A phenylalanine on a helix, with glutamates close behind it in the sequence, is the most distinctive feature of this site: a greasy aromatic ring beside negative charge. The target is the SprT-like domain-containing protein from Capnocytophaga canimorsus, possibly a single domain of it. The binder is a nanobody, which reaches its target mainly through three loops, CDR1, CDR2 and CDR3. Structures and effects on binding alike are computed, the effects from how a structure prediction model rates the interface; nothing here is measured.

Target sequence: MKDTFFIRLLNDVLKRDKLEKHLKKVIAYTFEQMEKYEVDYTLFFTKSRRYKGCCFGATKKIALVLTYGRSNFYYNLADVKNTILHEIAHAVVGVRYGHRKEWQDKAREMGVTWTKKYRR

Starting binder sequence: QVQLVESGGGSVQAGGSLRLSCAASGSRLFVIKMGWYRQAPGKQRELVAAITYFGRIKYADFVKGRFTISRDNAKNTVYLQMNSLKPEDTAVYYCKARIVALRPGLGTQDYWGQGTQVTVSS

Computed backbone of the complex, before any changes:
Amino acid sequence: MKDTFFIRLLNDVLKRDKLEKHLKKVIAYTFEQMEKYEVDYTLFFTKSRRYKGCCFGATKKIALVLTYGRSNFYYNLADVKNTILHEIAHAVVGVRYGHRKEWQDKAREMGVTWTKKYRR
Amino acid sequence: QVQLVESGGGSVQAGGSLRLSCAASGSRLFVIKMGWYRQAPGKQRELVAAITYFGRIKYADFVKGRFTISRDNAKNTVYLQMNSLKPEDTAVYYCKARIVALRPGLGTQDYWGQGTQVTVSS
């Protein structure tokens, strides 16, 4: 059963035309980039306190986070685009590599930026 | 509930033309990609043409410039203009769409129409 607060948050987001238009831009960018990098994944939205997105290799799904209270709902499209490319890089190289060299090389090629220090 | 409604099929003589339409019905949808597949008796279903929200198009090799795919994003409708039809084009034509429904449970799913018969006689 889905979290009642998440369902309520999503309904609030979708009631606001400006936020719906923003969400459509996010969806559009995601599938444009998936086509460019030749990955056939699907997109869904969830909540998290820890992550902005996640790539599920087994089910070929990318999750993007909408969070409680809208404090973490992305107003900055560039930040959301960076998260999308981060997850698409996992889909391209395979999730088994985590953030190791294989992911880092591809992510850098794709223009992904990150501040967290990953091991090789 | 999301439904794909196909129209425009029928019978024509070889060399003739048909225009297929498929509308995705439902509220608060983002239709990422729409396309046409066909299945002739005894054969596997095969891609004919697909078009993304951004207008990127793919055609199967057998189309060879005879068919044109287009879409109207405001109406969530895809069209297939089929010219210079051949008996080999006889098949059931299926609309397929990849859609994100903008409502609780937000996610991506693929939907198929029920199919429309195209018959091309010699």

Residues are counted sequentially along each chain, not by an antibody scheme. The phenylalanine is the target's Phe31, with Glu32 and Glu35 nearby. In the starting model, the binder's Ile32 and Val100 pack against Phe31, Phe54 lies against Ala28 and Glu32, and Arg56 pairs with Glu32. Leu106 contacts Leu10 and Phe45. The starting design is the first reference, and a substitution is carried forward only if it is predicted to improve on the reference of its round.

Round 1: Gly105→Asp

Problem: How would Gly105→Asp, in the binder's CDR3, change the interaction with the target?

Solution: It likely wouldn't change it, by prediction. Neither Gly105 nor Asp105 makes a steady contact with the target, so the added negative charge probably has little to act on. The reference stays as it was.

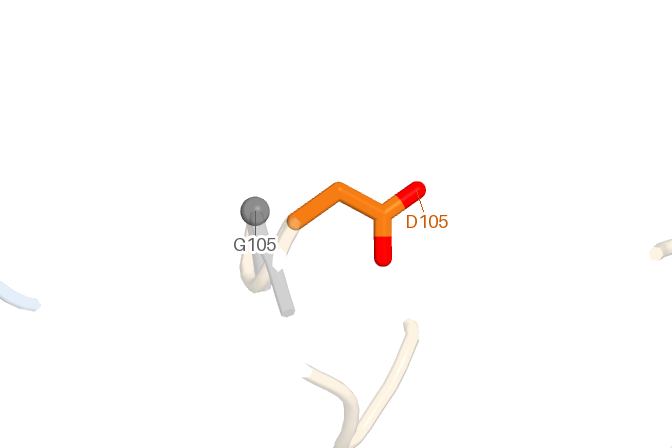
Gly105→Asp in close-up, old side chain gray and new one orange, with no target residue near enough to be drawn. In every panel, a dashed line is a polar contact in that particular model; the text counts only contacts that most of the models share.

Round 2: Phe30→Arg, Ile32→Tyr and Arg56→Thr

Problem: State how Phe30→Arg and Ile32→Tyr in CDR1, made together with Arg56→Thr in CDR2, alter the interaction between the binder and the target.

Solution: The interaction is predicted to be greatly diminished. In the reference, Phe30 packs against Lys24, Ile27 and Ala28, Ile32 against Phe31, and Arg56 pairs with Glu32. With all three replaced, the model finds no placement it trusts, so the new contacts can't be read. The loss belongs to the trio, not to any one member, and the reference is kept.

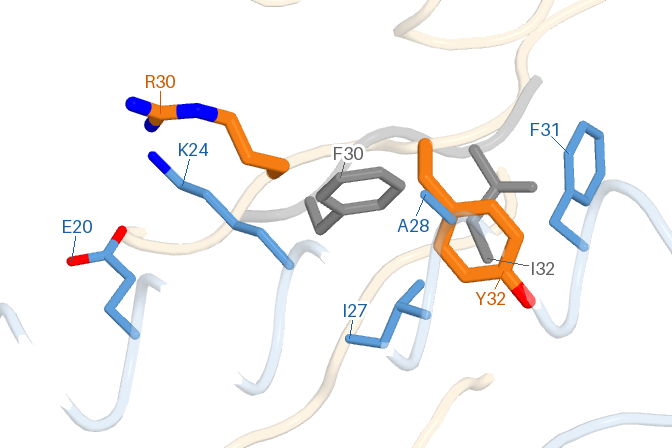
Phe30→Arg and Ile32→Tyr, drawn with the target's Glu20, Lys24, Ile27, Ala28 and Phe31.

Round 3: Thr52→Glu

Problem: Tell me plainly whether Thr52→Glu, in CDR2, helps or harms the binder's binding.

Solution: Harms, by prediction. Thr52 only grazes the target's Glu35, whereas Glu52 brings a second negative charge close to it. Repulsion between like charges is the likely reason. The substitution is dropped.

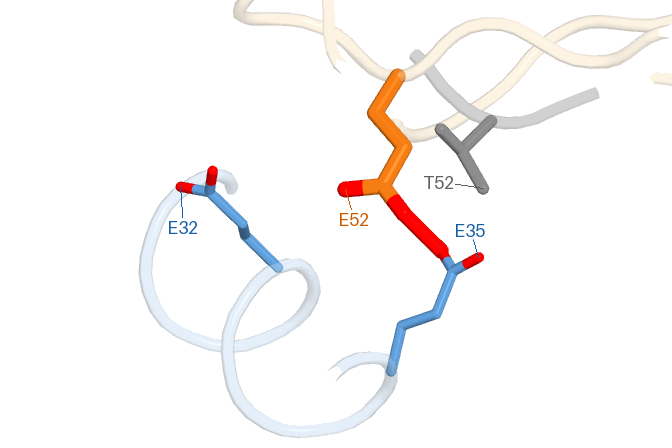
Thr52→Glu, drawn with the target's Glu32 and Glu35.

Round 4: Gly105→Asn

Problem: How would Gly105→Asn, at the CDR3 position from round 1, change the interaction with the target?

Solution: It would strengthen it, the model predicts. Glycine has no side chain and makes no steady contact here; Asn105 just reaches Ile7. So slight a touch doesn't really explain the gain. Asn105 is carried forward into the new reference.

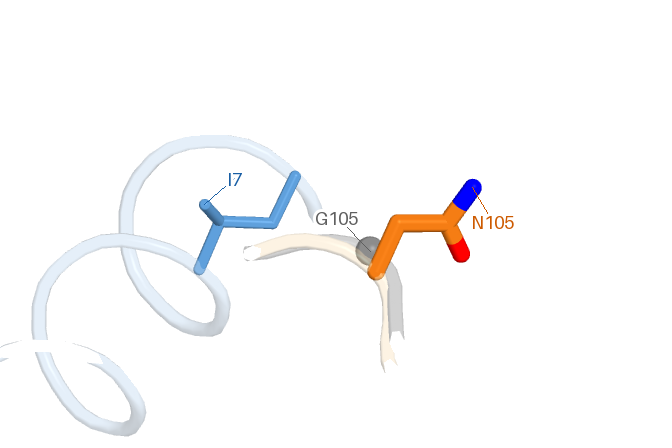
Gly105→Asn, drawn with the target's Ile7.

Round 5: Arg98→Asp

Problem: State how Arg98→Asp, in CDR3, alters the interaction between the binder and the target.

Solution: The interaction is predicted to be diminished. Arg98 forms a salt bridge with the target's Asp40, while Asp98 has no steady contact. Aspartate carries the same charge as Asp40, so the attraction is presumably gone. The reference keeps Arg98.

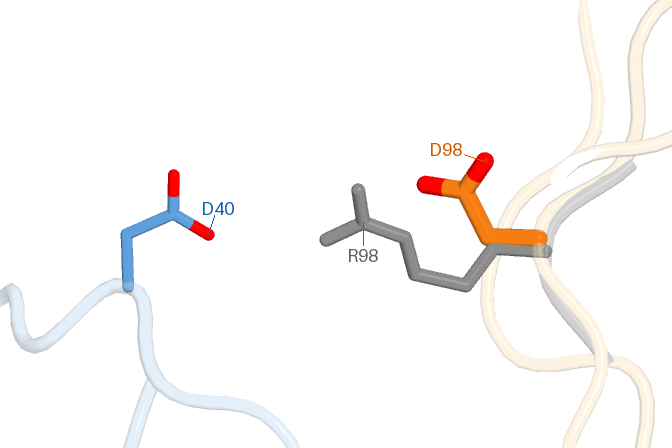
Arg98→Asp, drawn with the target's Asp40.

Round 6: Arg28→Lys

Problem: Tell me plainly whether Arg28→Lys, in CDR1, helps or harms the binder's binding.

Solution: Neither, really, according to the prediction. Arg28 has a salt bridge with Glu20 and a hydrogen bond to the backbone of Leu14. Lys28 keeps both, trading packing on Leu14 for packing on Glu20. Both side chains are long and positively charged, which probably explains the tie. Arg28 remains in the reference.

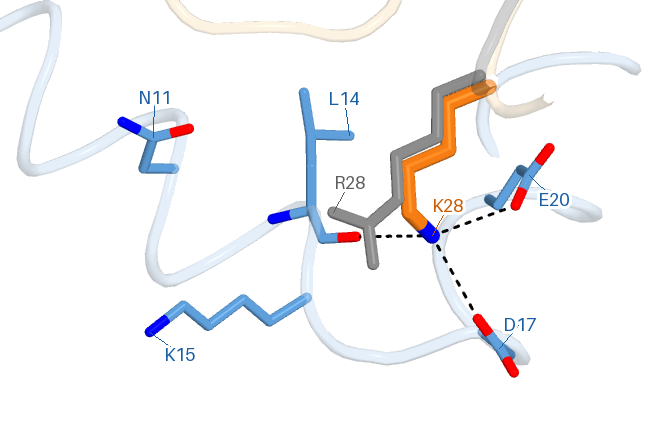
Arg28→Lys, drawn with the target's Asn11, Leu14, Lys15, Asp17 and Glu20.

Round 7: Arg98→Phe

Problem: How would Arg98→Phe, at the CDR3 position from round 5, change the interaction with the target?

Solution: It would weaken it badly, by prediction. Phenylalanine is uncharged and can't replace the salt bridge between Arg98 and Asp40, a likely part of the loss. The model has no confident placement for this variant, so what Phe98 does instead is unknown. The reference is unchanged.

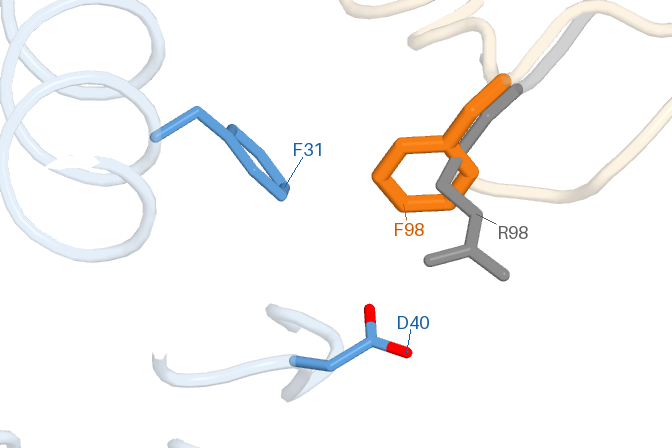
Arg98→Phe, drawn with the target's Phe31 and Asp40.

Round 8: Arg28→Ser, Thr52→Ser and Thr108→Lys

Problem: State how Arg28→Ser in CDR1, Thr52→Ser in CDR2 and Thr108→Lys in CDR3, made together, alter the interaction between the binder and the target.

Solution: The interaction is predicted to be greatly diminished. Ser28 only brushes Glu20, losing the salt bridge and the link to Leu14. Ser52 loses Thr52's hydrogen bond to Glu35. Lys108 gains a salt bridge with Asp40 but gives up Thr108's packing on Thr42 and hydrogen bond to the backbone of Leu43. The binder also shifts on the target, so the blame can't be divided among the three. None is kept.

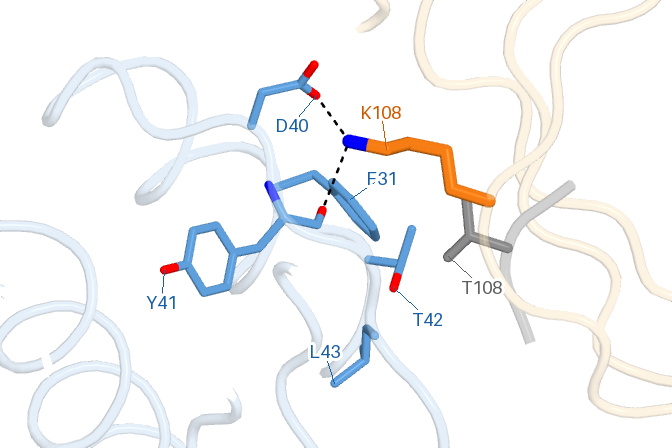
Thr108→Lys, drawn with the target's Phe31, Asp40, Tyr41, Thr42 and Leu43.

Round 9: Arg28→Glu

Problem: Tell me plainly whether Arg28→Glu, in CDR1, helps or harms the binder's binding.

Solution: Harms, by prediction. The salt bridge with Glu20 and the hydrogen bond to Leu14's backbone both disappear, and Glu28 just touches Glu20. Swapping a positive charge for a negative one beside a glutamate is the likely cause. Pro104, in CDR3, also loses its packing on Ile7 and Asn11. Arg28 stays in the reference.

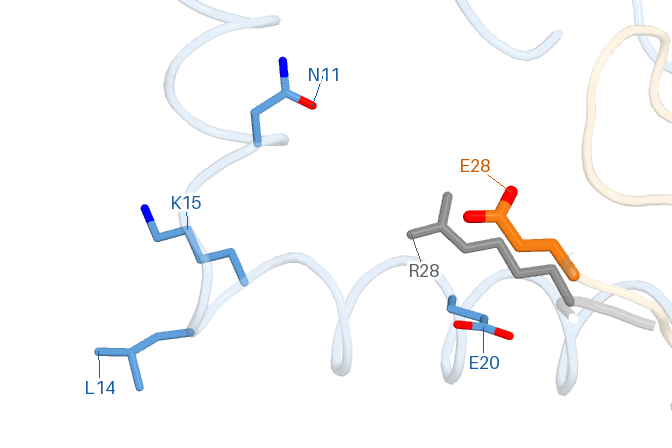
Arg28→Glu, drawn with the target's Asn11, Leu14, Lys15 and Glu20.

Round 10: Ile32→Val

Problem: How would Ile32→Val, in CDR1, change the interaction with the target?

Solution: It would strengthen it, by prediction. Ile32 packs on the target's Phe31, and so does the slightly smaller Val32. Both are greasy side chains against an aromatic ring, so the contact survives, but nothing in it shows why valine should be better. Val32 joins Asn105 in the new reference.

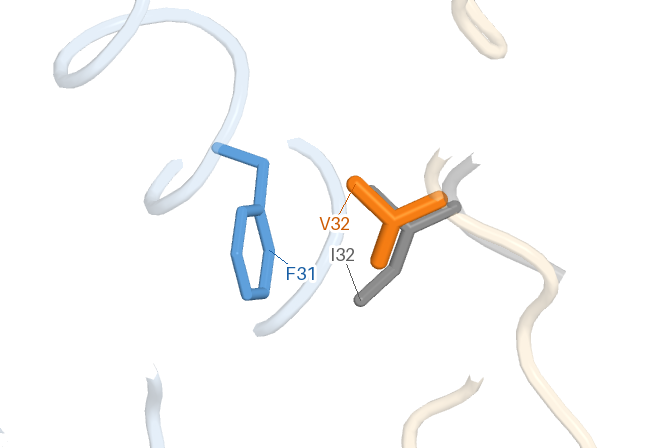
Ile32→Val, drawn with the target's Phe31.

Round 11: Leu29→Phe, Phe30→Gln and Pro104→Ala

Problem: State how Leu29→Phe and Phe30→Gln in CDR1, made together with Pro104→Ala in CDR3, alter the interaction between the binder and the target.

Solution: The interaction is predicted to be enhanced. Phe29 still only skims Lys24, as Leu29 did, and Gln30 packs on Lys24, Ile27 and Ala28 just as Phe30 did. Ala104 trades packing on Ile7 and Asn11 for light touches. Meanwhile the binder shifts: its Lys33 gains a salt bridge with Glu35, Thr52's hydrogen bond moves from Glu35 to Glu32, and Arg28 lets go of Leu14's backbone. The new salt bridge may contribute, but the gain belongs to the set. All three are carried forward.

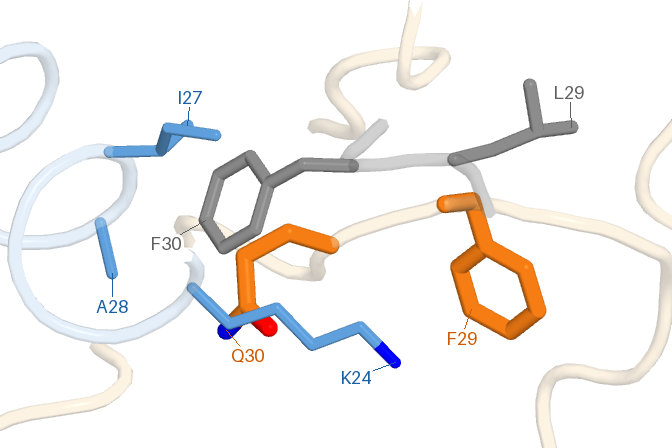
Leu29→Phe and Phe30→Gln, drawn with the target's Lys24, Ile27 and Ala28.

Round 12: Phe54→Asp

Problem: Tell me plainly whether Phe54→Asp, in CDR2, helps or harms the binder's binding.

Solution: Harms, and severely, by prediction. Phe54 packs across Lys25, Ala28, Tyr29 and Glu32; Asp54 merely touches Glu32. A broad greasy surface is exchanged for a small negative charge beside another, a likely reason for the drop. Neighboring contacts from Gln30, Lys33 and Thr52 are lost too. Phe54 stays.

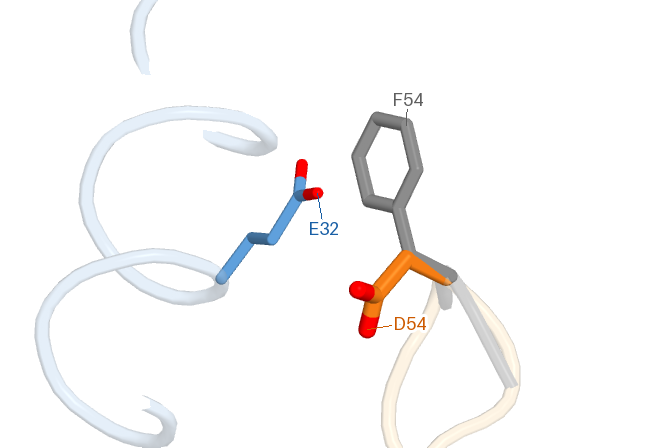
Phe54→Asp, the old binder laid onto the new pose, drawn with the target's Glu32.

Round 13: Thr108→Pro

Problem: How would Thr108→Pro, in CDR3, change the interaction with the target?

Solution: It would weaken it, by prediction. Thr108 packs on Phe31 in the current reference, and Pro108 does the same. Elsewhere the changes are mixed: Phe29 gains packing on Leu14 and Ile27, while Gln30 loses Ile27 and Leu102 loses Lys24. These contacts don't settle why the result is worse. The reference retains Thr108.

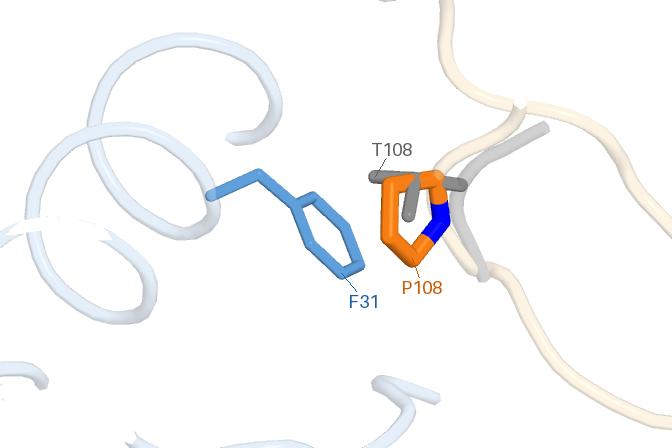
Thr108→Pro, drawn with the target's Phe31.

Round 14: Leu106→Val

Problem: State how Leu106→Val, in CDR3, alters the interaction between the binder and the target.

Solution: The interaction is predicted to be greatly diminished. Leu106 packs among Ile27, Phe31, Leu43 and Phe45, and its backbone hydrogen-bonds with that of Leu43. Val106 loses all of this and only grazes Thr42. Valine is greasy too, but shorter, so it probably fills the space less well. A new contact between Tyr53 and Lys25 doesn't make up for it. Leu106 is kept.

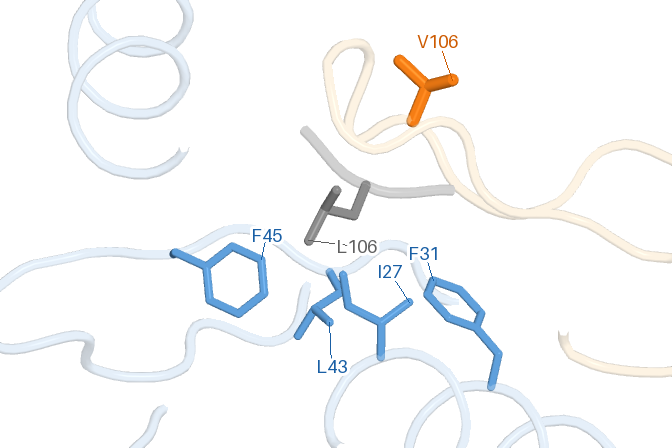
Leu106→Val, drawn with the target's Ile27, Phe31, Leu43 and Phe45.

Round 15: Phe54→Met

Problem: Tell me plainly whether Phe54→Met, at the CDR2 position from round 12, helps or harms the binder's binding.

Solution: Neither, really, by prediction. Met54 still packs on Ala28, Tyr29 and Glu32, losing only Lys25. Methionine is also large and greasy, which likely preserves most of the contact. Small costs appear elsewhere: Arg56 comes near the like-charged Lys36, and Leu102 leaves Lys24. The reference stays with Phe54.

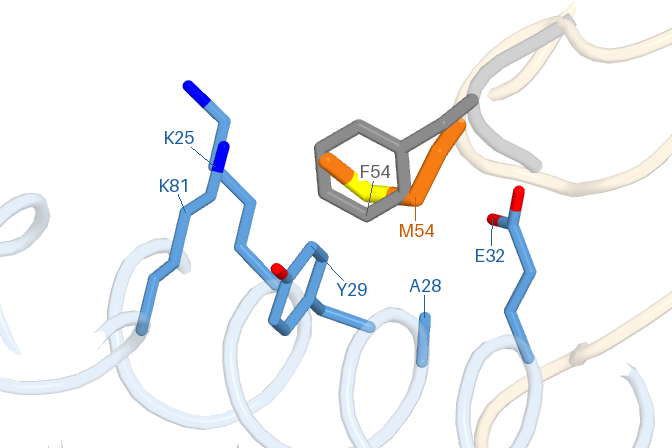
Phe54→Met, drawn with the target's Lys25, Ala28, Tyr29, Glu32 and Lys81.

Round 16: Arg28→Leu

Problem: How would Arg28→Leu, in CDR1, change the interaction with the target?

Solution: It would weaken it greatly, by prediction. In the current reference Arg28 hydrogen-bonds to Asn11; Leu28 loses that bond and barely meets Glu20. Leucine's side chain has neither charge nor polar groups, so it probably can't satisfy these polar neighbors. Arg28 is retained.

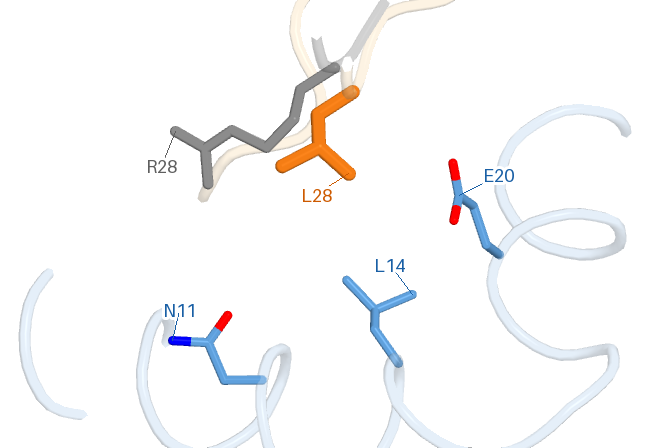
Arg28→Leu, drawn with the target's Asn11, Leu14 and Glu20.

Round 17: Lys33→Gly

Problem: State how Lys33→Gly, in CDR1, alters the interaction between the binder and the target.

Solution: The interaction is predicted to be diminished. Lys33 packs on Glu35 and forms a salt bridge with it; Gly33, with no side chain, has no steady contact. The salt bridge between Arg56 and Glu32 vanishes as well. Losing positive charge beside these glutamates is the likely reason. The reference keeps Lys33.

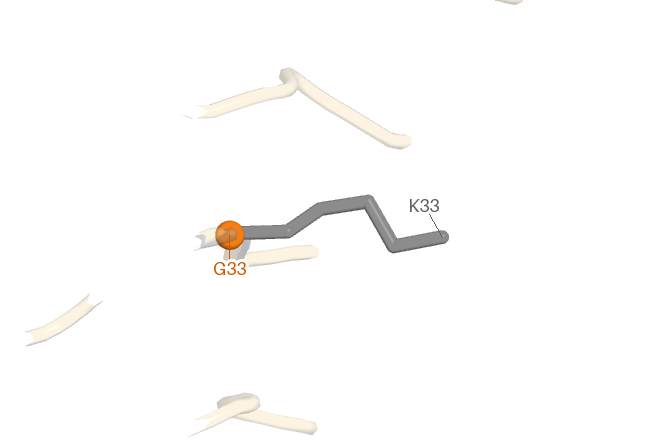
Lys33→Gly, the old binder laid onto the new pose, with no target residue near enough to be drawn.

The best design overall is therefore the reference set in round 11, carrying Phe29, Gln30, Val32, Ala104 and Asn105. It is predicted to bind far better than the starting design, with a confidently modelled interface.

Final binder sequence: QVQLVESGGGSVQAGGSLRLSCAASGSRFQVVKMGWYRQAPGKQRELVAAITYFGRIKYADFVKGRFTISRDNAKNTVYLQMNSLKPEDTAVYYCKARIVALRANLGTQDYWGQGTQVTVSS

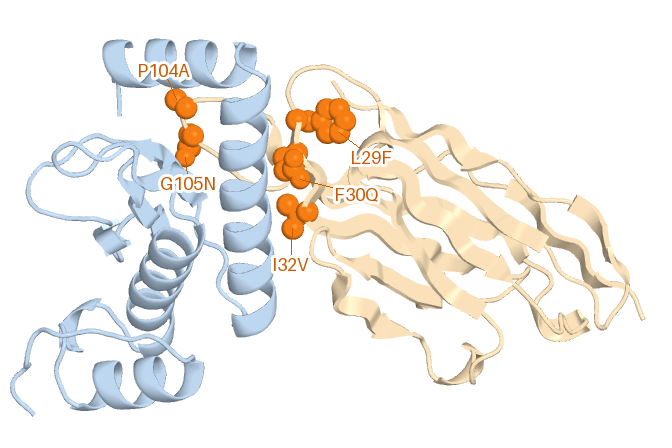
The whole final complex, target pale blue and binder pale orange, with the side chains that differ from the start shown as orange spheres.

What this target wants from a binder, as far as the predictions go, is greasy contact around Phe31 framed by positive charge. Leu106 belongs in the pocket lined by Ile27, Phe31, Leu43 and Phe45, where even valine is predicted to cost a great deal. Position 54 favors a large greasy side chain, phenylalanine or methionine, and position 32 a modest one, with valine ahead of isoleucine.

Around that core, the predictions favor a long positive side chain at position 28, where arginine and lysine come out even, and positive charge at 98 and 33, facing the target's acidic residues. In the final model Arg98 pairs with Glu35 rather than Asp40. Asparagine is preferred over glycine at 105, and hydrogen-bonds to Thr42 in that model. Threonine is preferred over proline at 108, for reasons the contacts leave open.

What to avoid is negative charge close to the target's acids: it is predicted to hurt at 28, 52, 54 and 98, though not at 105, where the aspartate touches nothing. Phe29, Gln30 and Ala104 were tested only as a set, so their separate worth is unknown, as is that of any single member of the failed combinations in rounds 2 and 8.